# An antibody Fv against a Gelidibacter japonicus flavodoxin domain-containing protein

Target sequence: MTKALVVYASFTGTTKEIAEILAADLREHQVEVLIRECTEVYPAEYLENDICVMATYTYGSDGALPEEAEDFFYDLQEVDLTGKIFGVLGVGRSDLR

Starting Fv: VH: QVQLVQSGAEVKKPGASVKVSCKASGYTFTHYYIHWVRQAPGQGLEWMGETYGRSGRTTYNEKFKGKATMTRDTSTSTAYMELSSLRSEDTAVYYCTIRDVLTPNLLYWGQGTLVTVSS VL: DIVMTQTPLSLSVTPGQPASISCRSSQSLVDDNYPYFLEWYLQKPGQSPKLLIYKVSNRESGVPDRFSGSGSGTDFTLKISRVEAEDVGVYYCFQTFQKPPTFGQGTKLEIK

This is the structural model for those sequences.
Amino acid sequence: MTKALVVYASFTGTTKEIAEILAADLREHQVEVLIRECTEVYPAEYLENDICVMATYTYGSDGALPEEAEDFFYDLQEVDLTGKIFGVLGVGRSDLR
Amino acid sequence: QVQLVQSGAEVKKPGASVKVSCKASGYTFTHYYIHWVRQAPGQGLEWMGETYGRSGRTTYNEKFKGKATMTRDTSTSTAYMELSSLRSEDTAVYYCTIRDVLTPNLLYWGQGTLVTVSS
Amino acid sequence: DIVMTQTPLSLSVTPGQPASISCRSSQSLVDDNYPYFLEWYLQKPGQSPKLLIYKVSNRESGVPDRFSGSGSGTDFTLKISRVEAEDVGVYYCFQTFQKPPTFGQGTKLEIK
Repeated sequence: MTKALVVYASFTGTTKEIAEILAADLREHQVEVLIRECTEVYPAEYLENDICVMATYTYGSDGALPEEAEDFFYDLQEVDLTGKIFGVLGVGRSDLR
Repeated sequence: QVQLVQSGAEVKKPGASVKVSCKASGYTFTHYYIHWVRQAPGQGLEWMGETYGRSGRTTYNEKFKGKATMTRDTSTSTAYMELSSLRSEDTAVYYCTIRDVLTPNLLYWGQGTLVTVSS
Repeated sequence: DIVMTQTPLSLSVTPGQPASISCRSSQSLVDDNYPYFLEWYLQKPGQSPKLLIYKVSNRESGVPDRFSGSGSGTDFTLKISRVEAEDVGVYYCFQTFQKPPTFGQGTKLEIK
């Protein structure tokens, strides 16, 4: 069965709500989904999953990440996600491309 | 090979403070979470908190907030835990241990530091 | 906090006989699809703890295959198929599902 890990960084709860909406949609398509707050999980846990999502908020005009999300992405550089679906969802970013 | 070498045993009086060090060698200090674990005499293991090597961001077990202060110095690859306002029930062996970012287990342990608080 | 309860707290085993240690969590740690958050450690006399089992059932490198882990939800078990003298020490389960991560009380294994 396809497995997904959705990690969120949320200060105000909005990013958690987005993660929950995504998880509900994935579950409707027969995907097993685990949702974790980013300070409770390590990026290596993505290796046990097929679909890997990071939902984070940004702030300021330059889209700065919260410290815990920056730490998570720094460690993620050590994780080989070859062959996995990886996506990032942002809240408050004006420069999404 | 990762090695953790802790500072030596300490004997303190009630009300004093103590700072235990844990020097890491072998790999990049910035990709490790340094954990502290307490073991009172004849008792089990108790998790106290962790510090991320890169940022210094620290998460405390609520039980030890205000008692323990955990810091690190990346230039010396050394983690520190300071215990304040020592009481006799703070007598314990204190371990540092590292959770590797790629293998999220407590794989490497220091030798432990005995802190004895007696009047 | 998640409370981890080990049974028995003490175990005396004749060499060559099996041993079983139970660990129960106060709330569900994992389901069958996400068996990530339960570990077992051995502390031999006078030593620091050492990792035995991670992700419920995976043996760490160098751990003999007579050690096995199993379980899900709230109930987890460490089994030793044939106890040897070198297995003496205190065994701890450890949950990493929720901070603060917590140890069980420990199970002391002795040779009869």

The site is a largely acidic, helical surface with exposed strands alongside. The heavy chain (HC) faces target Tyr42 and the helix bearing Asp71, Asp75 and Glu78. The light chain (LC) meets target Lys3, the Glu32 to Arg36 strand and the region around Glu48. Numbering is sequential along each chain, with no antibody scheme applied.

All structures and binding outcomes here are computational predictions, and none has been measured experimentally. Each variant is built on the baseline, the best design up to that point.

## The target strand and the HC contacts

For the LC F37Y variant, binding to the target probably improves. LC Phe37, in CDR-L1, only rests against target Leu34. Tyrosine keeps that contact, adds packing against target Arg36 and Glu45, and hydrogen bonds to Glu45. Giving the ring a polar partner seems to outweigh a little lost contact at LC Tyr34. This becomes the baseline.

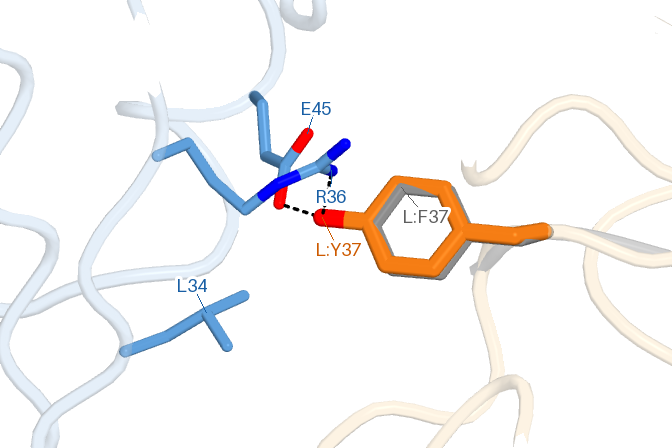
LC F37Y beside target Leu34, Arg36 and Glu45, with the old side chain gray, the new one orange and target residues blue. Dashes in these pictures mark polar contacts in a single prediction; some don't hold up in repeat predictions, and the text doesn't count them.

Grafting HC R57N/L102W onto the baseline is predicted to loosen its grip greatly. HC Arg57, in CDR-H2, forms a salt bridge with target Asp71, while HC Leu102, in CDR-H3, lies against target Glu78 and Val79. The variant cannot be placed reliably, so the lost charge, the added bulk or both could be responsible.

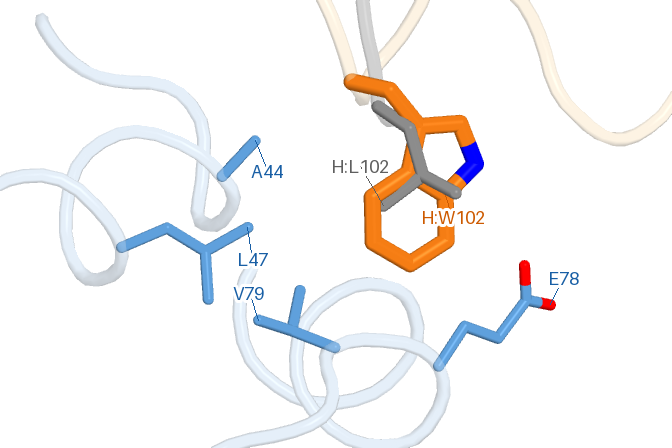
HC L102W with target Ala44, Leu47, Glu78 and Val79.

In terms of binding, LC Y37D presumably makes the Fv far inferior to the baseline. Aspartate gains a salt bridge to target Arg36, but gives up the Leu34 packing and puts a negative charge beside Glu45, the tyrosine's hydrogen-bond partner. Nearby CDR-L1 backbone bonds go too. One new ion pair apparently cannot cover those costs.

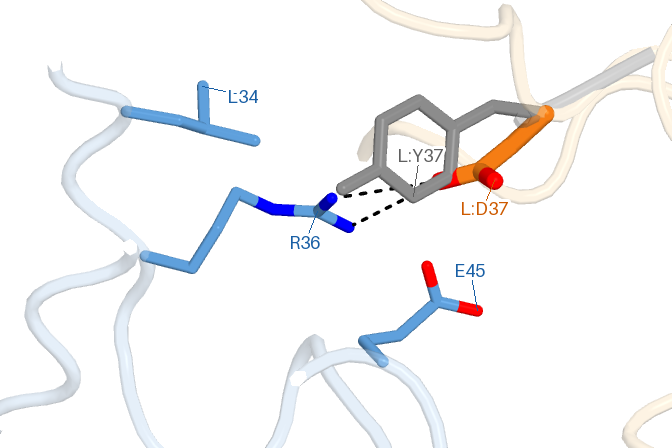
LC Y37D with target Leu34, Arg36 and Glu45.

## Around target Tyr42, Lys3 and Glu48

HC Y33K/LC Y36L is likely detrimental to binding. At HC 33, in CDR-H1, lysine lies against target Tyr42 as the tyrosine did. LC Tyr36, in CDR-L1, hydrogen bonds to target Lys3 and packs against Glu45 and Glu48, whereas leucine loses the bond and only grazes the glutamates. The visible loss is on the LC side, though neither mutation is isolated.

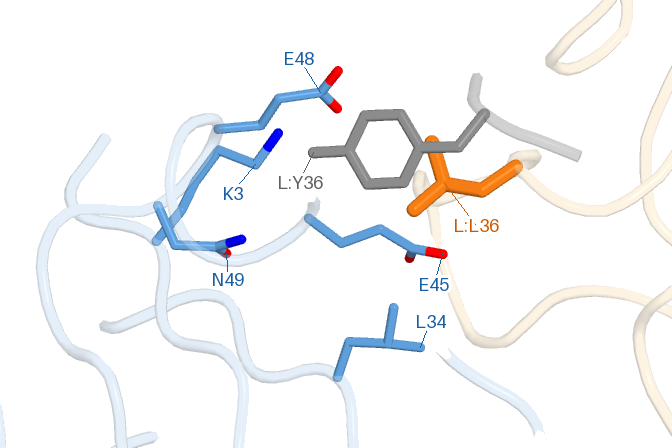
LC Y36L with target Lys3, Leu34, Glu45, Glu48 and Asn49.

For the HC D100S variant, binding probably deteriorates. Neither residue at this CDR-H3 position keeps a steady hold on the target, and LC Tyr34 even regains a bond to the backbone of target Ala4. The contacts don't explain the result; perhaps the aspartate helps shape its loop.

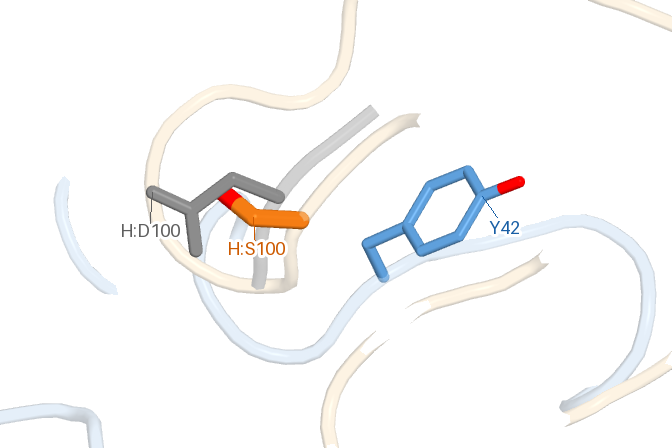
HC D100S with target Tyr42.

Putting LC Y36D into the baseline is expected to weaken its grip sharply. No dependable bound arrangement emerges. A plausible reading is that aspartate removes the ring's packing and brings negative charge toward target Glu45 and Glu48.

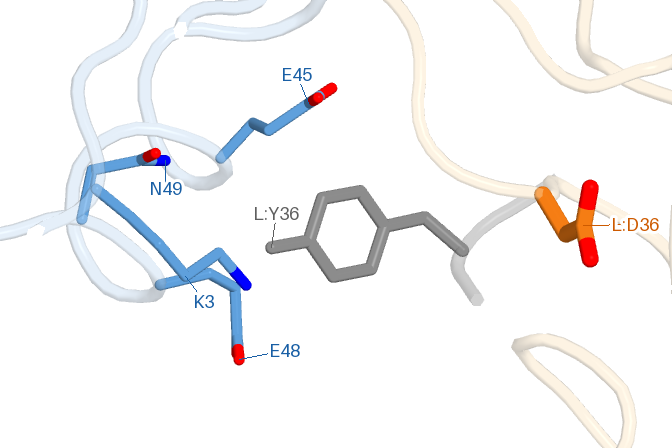
LC Y36D laid onto the earlier design's pose, with target Lys3, Glu45, Glu48 and Asn49.

With the opposite charge, LC Y36R presumably makes the Fv a poorer binder than the baseline. Arginine forms a salt bridge with target Glu48, but sits near the positive Lys3, to which tyrosine was bonded. LC Asn33 and Tyr34 also lose backbone bonds. With target charges of both signs nearby, a neutral polar ring seems the better fit.

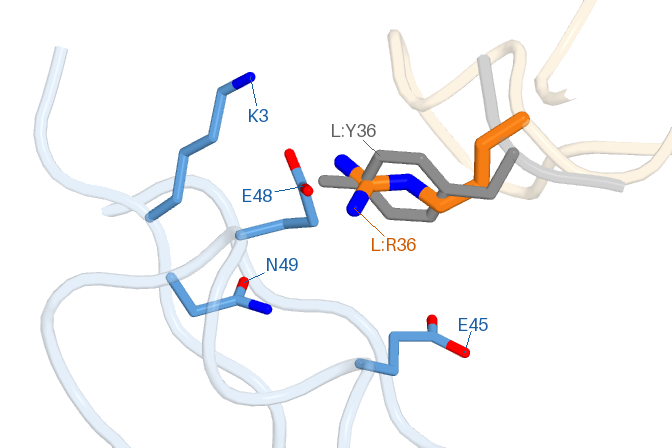
LC Y36R with target Lys3, Glu45, Glu48 and Asn49.

## CDR-H2 and the CDR-L1 aromatics

HC R54L/S55Y is likely very harmful to binding. In the baseline both CDR-H2 residues hold target Asp71, HC Arg54 by a salt bridge and HC Ser55 by a hydrogen bond, and the arginine also lies along target Tyr74. Leucine makes no lasting contact, and tyrosine merely brushes Asp71. Stripping polar partners from that carboxylate is the likely cost, though the mutations' shares are unknown.

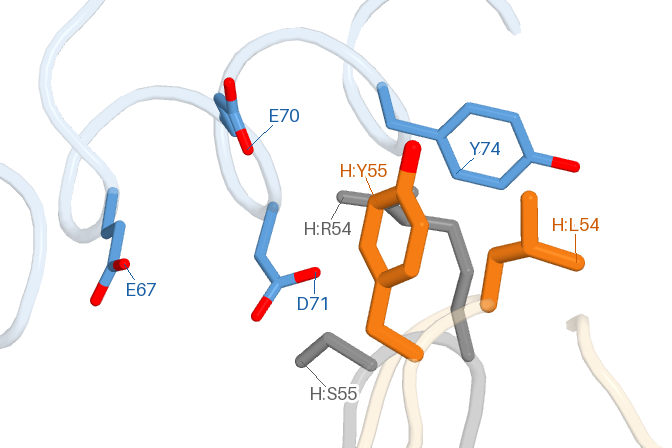
HC R54L/S55Y with target Glu67, Glu70, Asp71 and Tyr74.

For the LC Y34S variant, binding probably weakens. LC Tyr34 packs against target Lys3 and Leu34 and hydrogen bonds to the backbone of Glu32, Val33 and Leu34. Serine only skims Lys3, and neighboring LC Asn33 loses its hydrogen bonds. Keeping a hydroxyl is apparently not enough without the ring's size and reach.

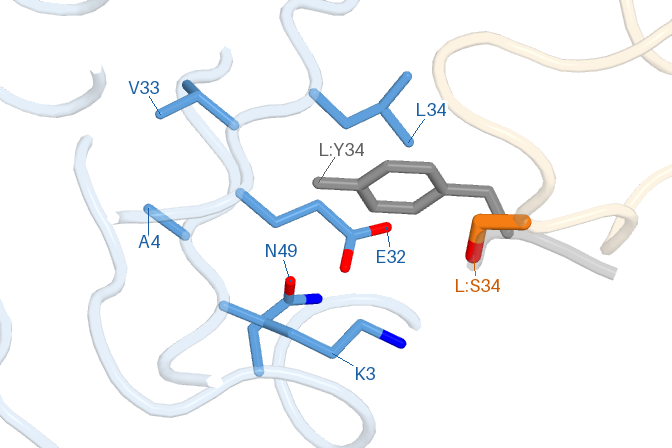
LC Y34S with target Lys3, Ala4, Glu32, Val33, Leu34 and Asn49.

Grafting LC Y34V onto the baseline is predicted to loosen its grip severely. Valine, short and nonpolar, makes no stable target contact, and LC Asn33 and Tyr36 each lose some of theirs. Together with serine, this suggests that the tyrosine anchors the surrounding loop.

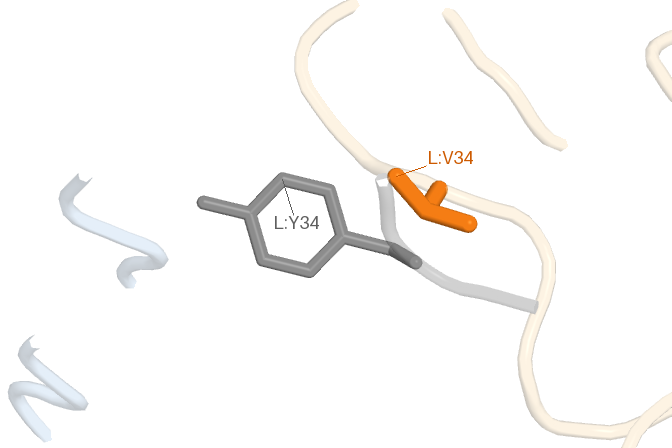
LC Y34V, with the old binder laid onto the new pose and no target residue close enough to draw.

As a binder, HC R57Y/L102P presumably falls far below the baseline. The pair removes an arginine that bridges to target Asp71 and a leucine that covers Val79, and proline may also distort CDR-H3. The modeled placement is too uncertain to read new contacts or divide the blame.

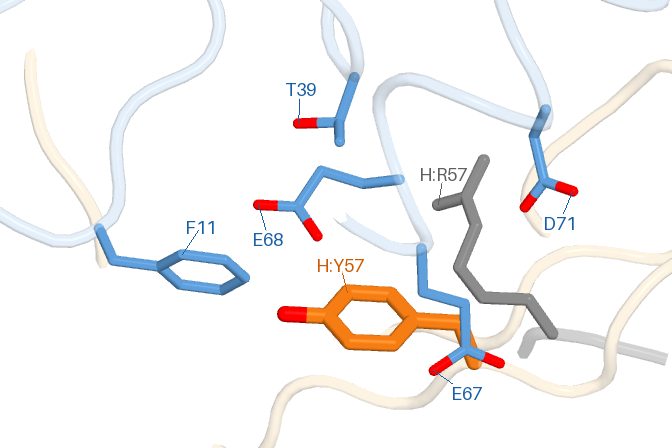
HC R57Y with target Phe11, Thr39, Glu67, Glu68 and Asp71.

HC Y33S/LC Y37H is likely highly detrimental to binding. Serine removes the ring against target Tyr42, and histidine may be too short to reproduce LC Tyr37's contacts with target Leu34 and Glu45. Both ideas are tentative, since the mutations come together and yield no trustworthy complex.

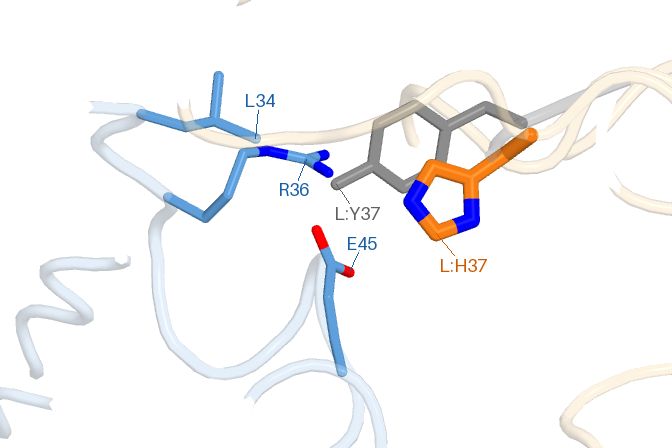
LC Y37H laid onto the earlier design's pose, with target Leu34, Arg36 and Glu45.

## The acidic helix and the LC loops

For the HC Y52R/LC F97Y variant, binding probably improves. HC Tyr52, in CDR-H2, hydrogen bonds to target Asp75; arginine makes this a salt bridge and still packs against Asp71. In CDR-L3, LC Tyr97 keeps the phenylalanine's packing and backbone bond with target Arg36. Charge complementarity is the natural explanation, but neither mutation is tested alone. Both enter the baseline.

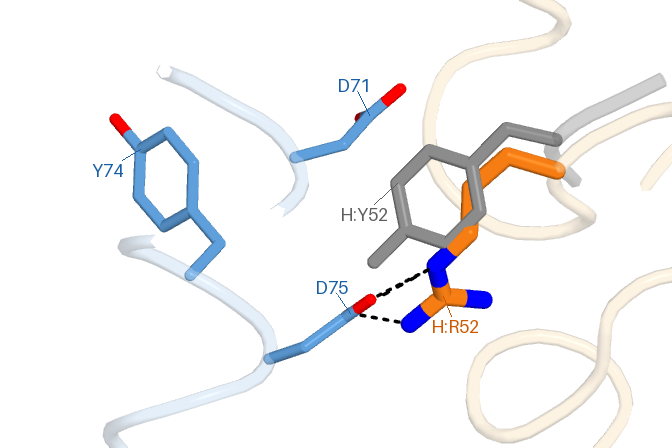
HC Y52R with target Asp71, Tyr74 and Asp75.

Adding HC S55H/LC Y36N is expected to weaken the baseline's grip greatly. Histidine preserves the hydrogen bond to target Asp71 and adds packing. Asparagine, however, loses LC Tyr36's hold on target Lys3, Glu45 and Glu48, and adjacent backbone bonds disappear. That fits the other LC 36 variants, without clearing the histidine.

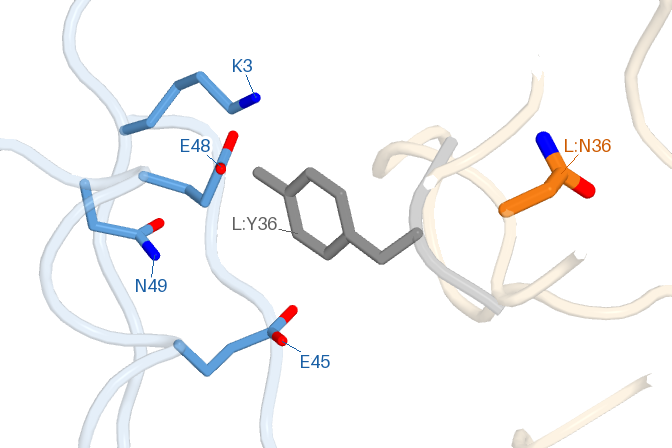
LC Y36N with target Lys3, Glu45, Glu48 and Asn49.

In terms of binding, HC G53A presumably leaves the Fv on par with the baseline. Neither residue at this CDR-H2 position engages the target consistently, so the methyl group seems simply tolerated. HC Tyr33 and LC Tyr36 pick up contacts without a clear benefit, and the baseline keeps glycine.

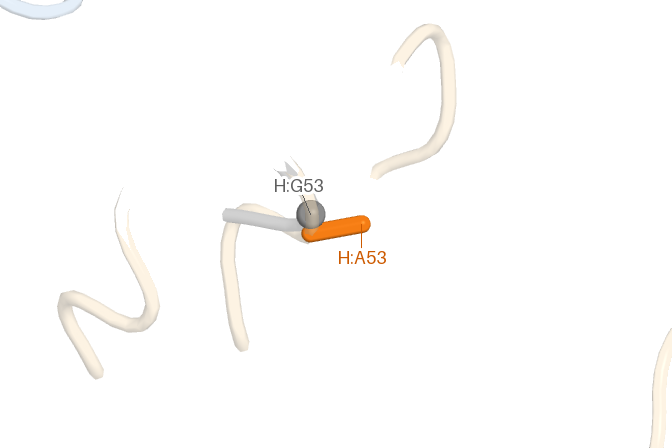
HC G53A, with no target residue close enough to draw.

LC P101H is likely beneficial for binding. LC Pro101, in CDR-L3, has no persistent target contact, whereas histidine packs against target Tyr42, plausibly giving that ring another flat partner. LC Lys55 also gains packing against target Glu48. The mutation is kept.

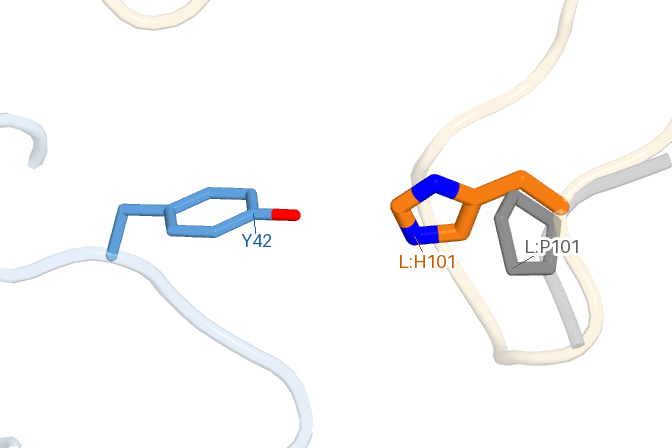
LC P101H with target Tyr42.

## The whole interface

The best design combines HC Y52R with LC F37Y/F97Y/P101H. Its complex is modeled with confidence, and it is predicted to bind far better than the starting Fv.

Final Fv: VH: QVQLVQSGAEVKKPGASVKVSCKASGYTFTHYYIHWVRQAPGQGLEWMGETRGRSGRTTYNEKFKGKATMTRDTSTSTAYMELSSLRSEDTAVYYCTIRDVLTPNLLYWGQGTLVTVSS VL: DIVMTQTPLSLSVTPGQPASISCRSSQSLVDDNYPYYLEWYLQKPGQSPKLLIYKVSNRESGVPDRFSGSGSGTDFTLKISRVEAEDVGVYYCFQTYQKPHTFGQGTKLEIK

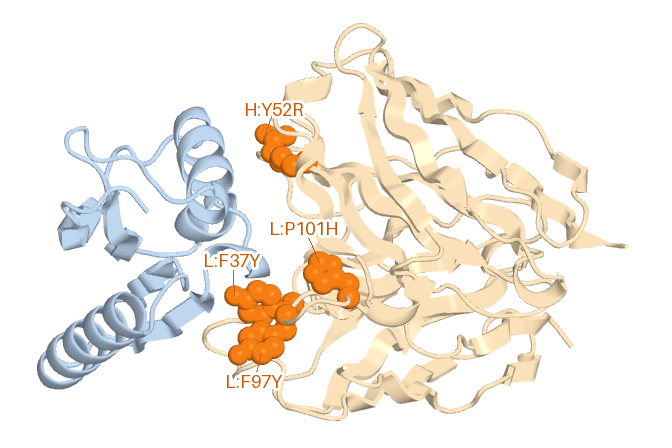
The final complex, with the target pale blue, the binder pale orange and side chains that differ from the start as orange spheres.

The predictions favor tyrosines at LC 34, 36 and 37, where they combine packing with hydrogen bonds to the target's strand backbone, Lys3 and Glu45. Across the acidic helix, they favor positive and hydrogen-bonding side chains: HC Arg52 for target Asp75, and HC Arg54, Ser55 and Arg57 for Asp71. That evidence comes from paired mutations, as does the case for HC Leu102 against target Val79.

Target Tyr42 appears to suit being surrounded, with HC Tyr33 and LC His101 packing against it and HC Glu50 and Arg99 supplying hydrogen bonds. An aromatic at LC 97 covers target Arg36.

The models argue against shrinking the CDR-L1 tyrosines, placing acids near target Glu45, or trading a well-packed ring for a salt bridge that also brings like charges together. They also favor keeping HC Asp100, even though it makes no steady contact with the target.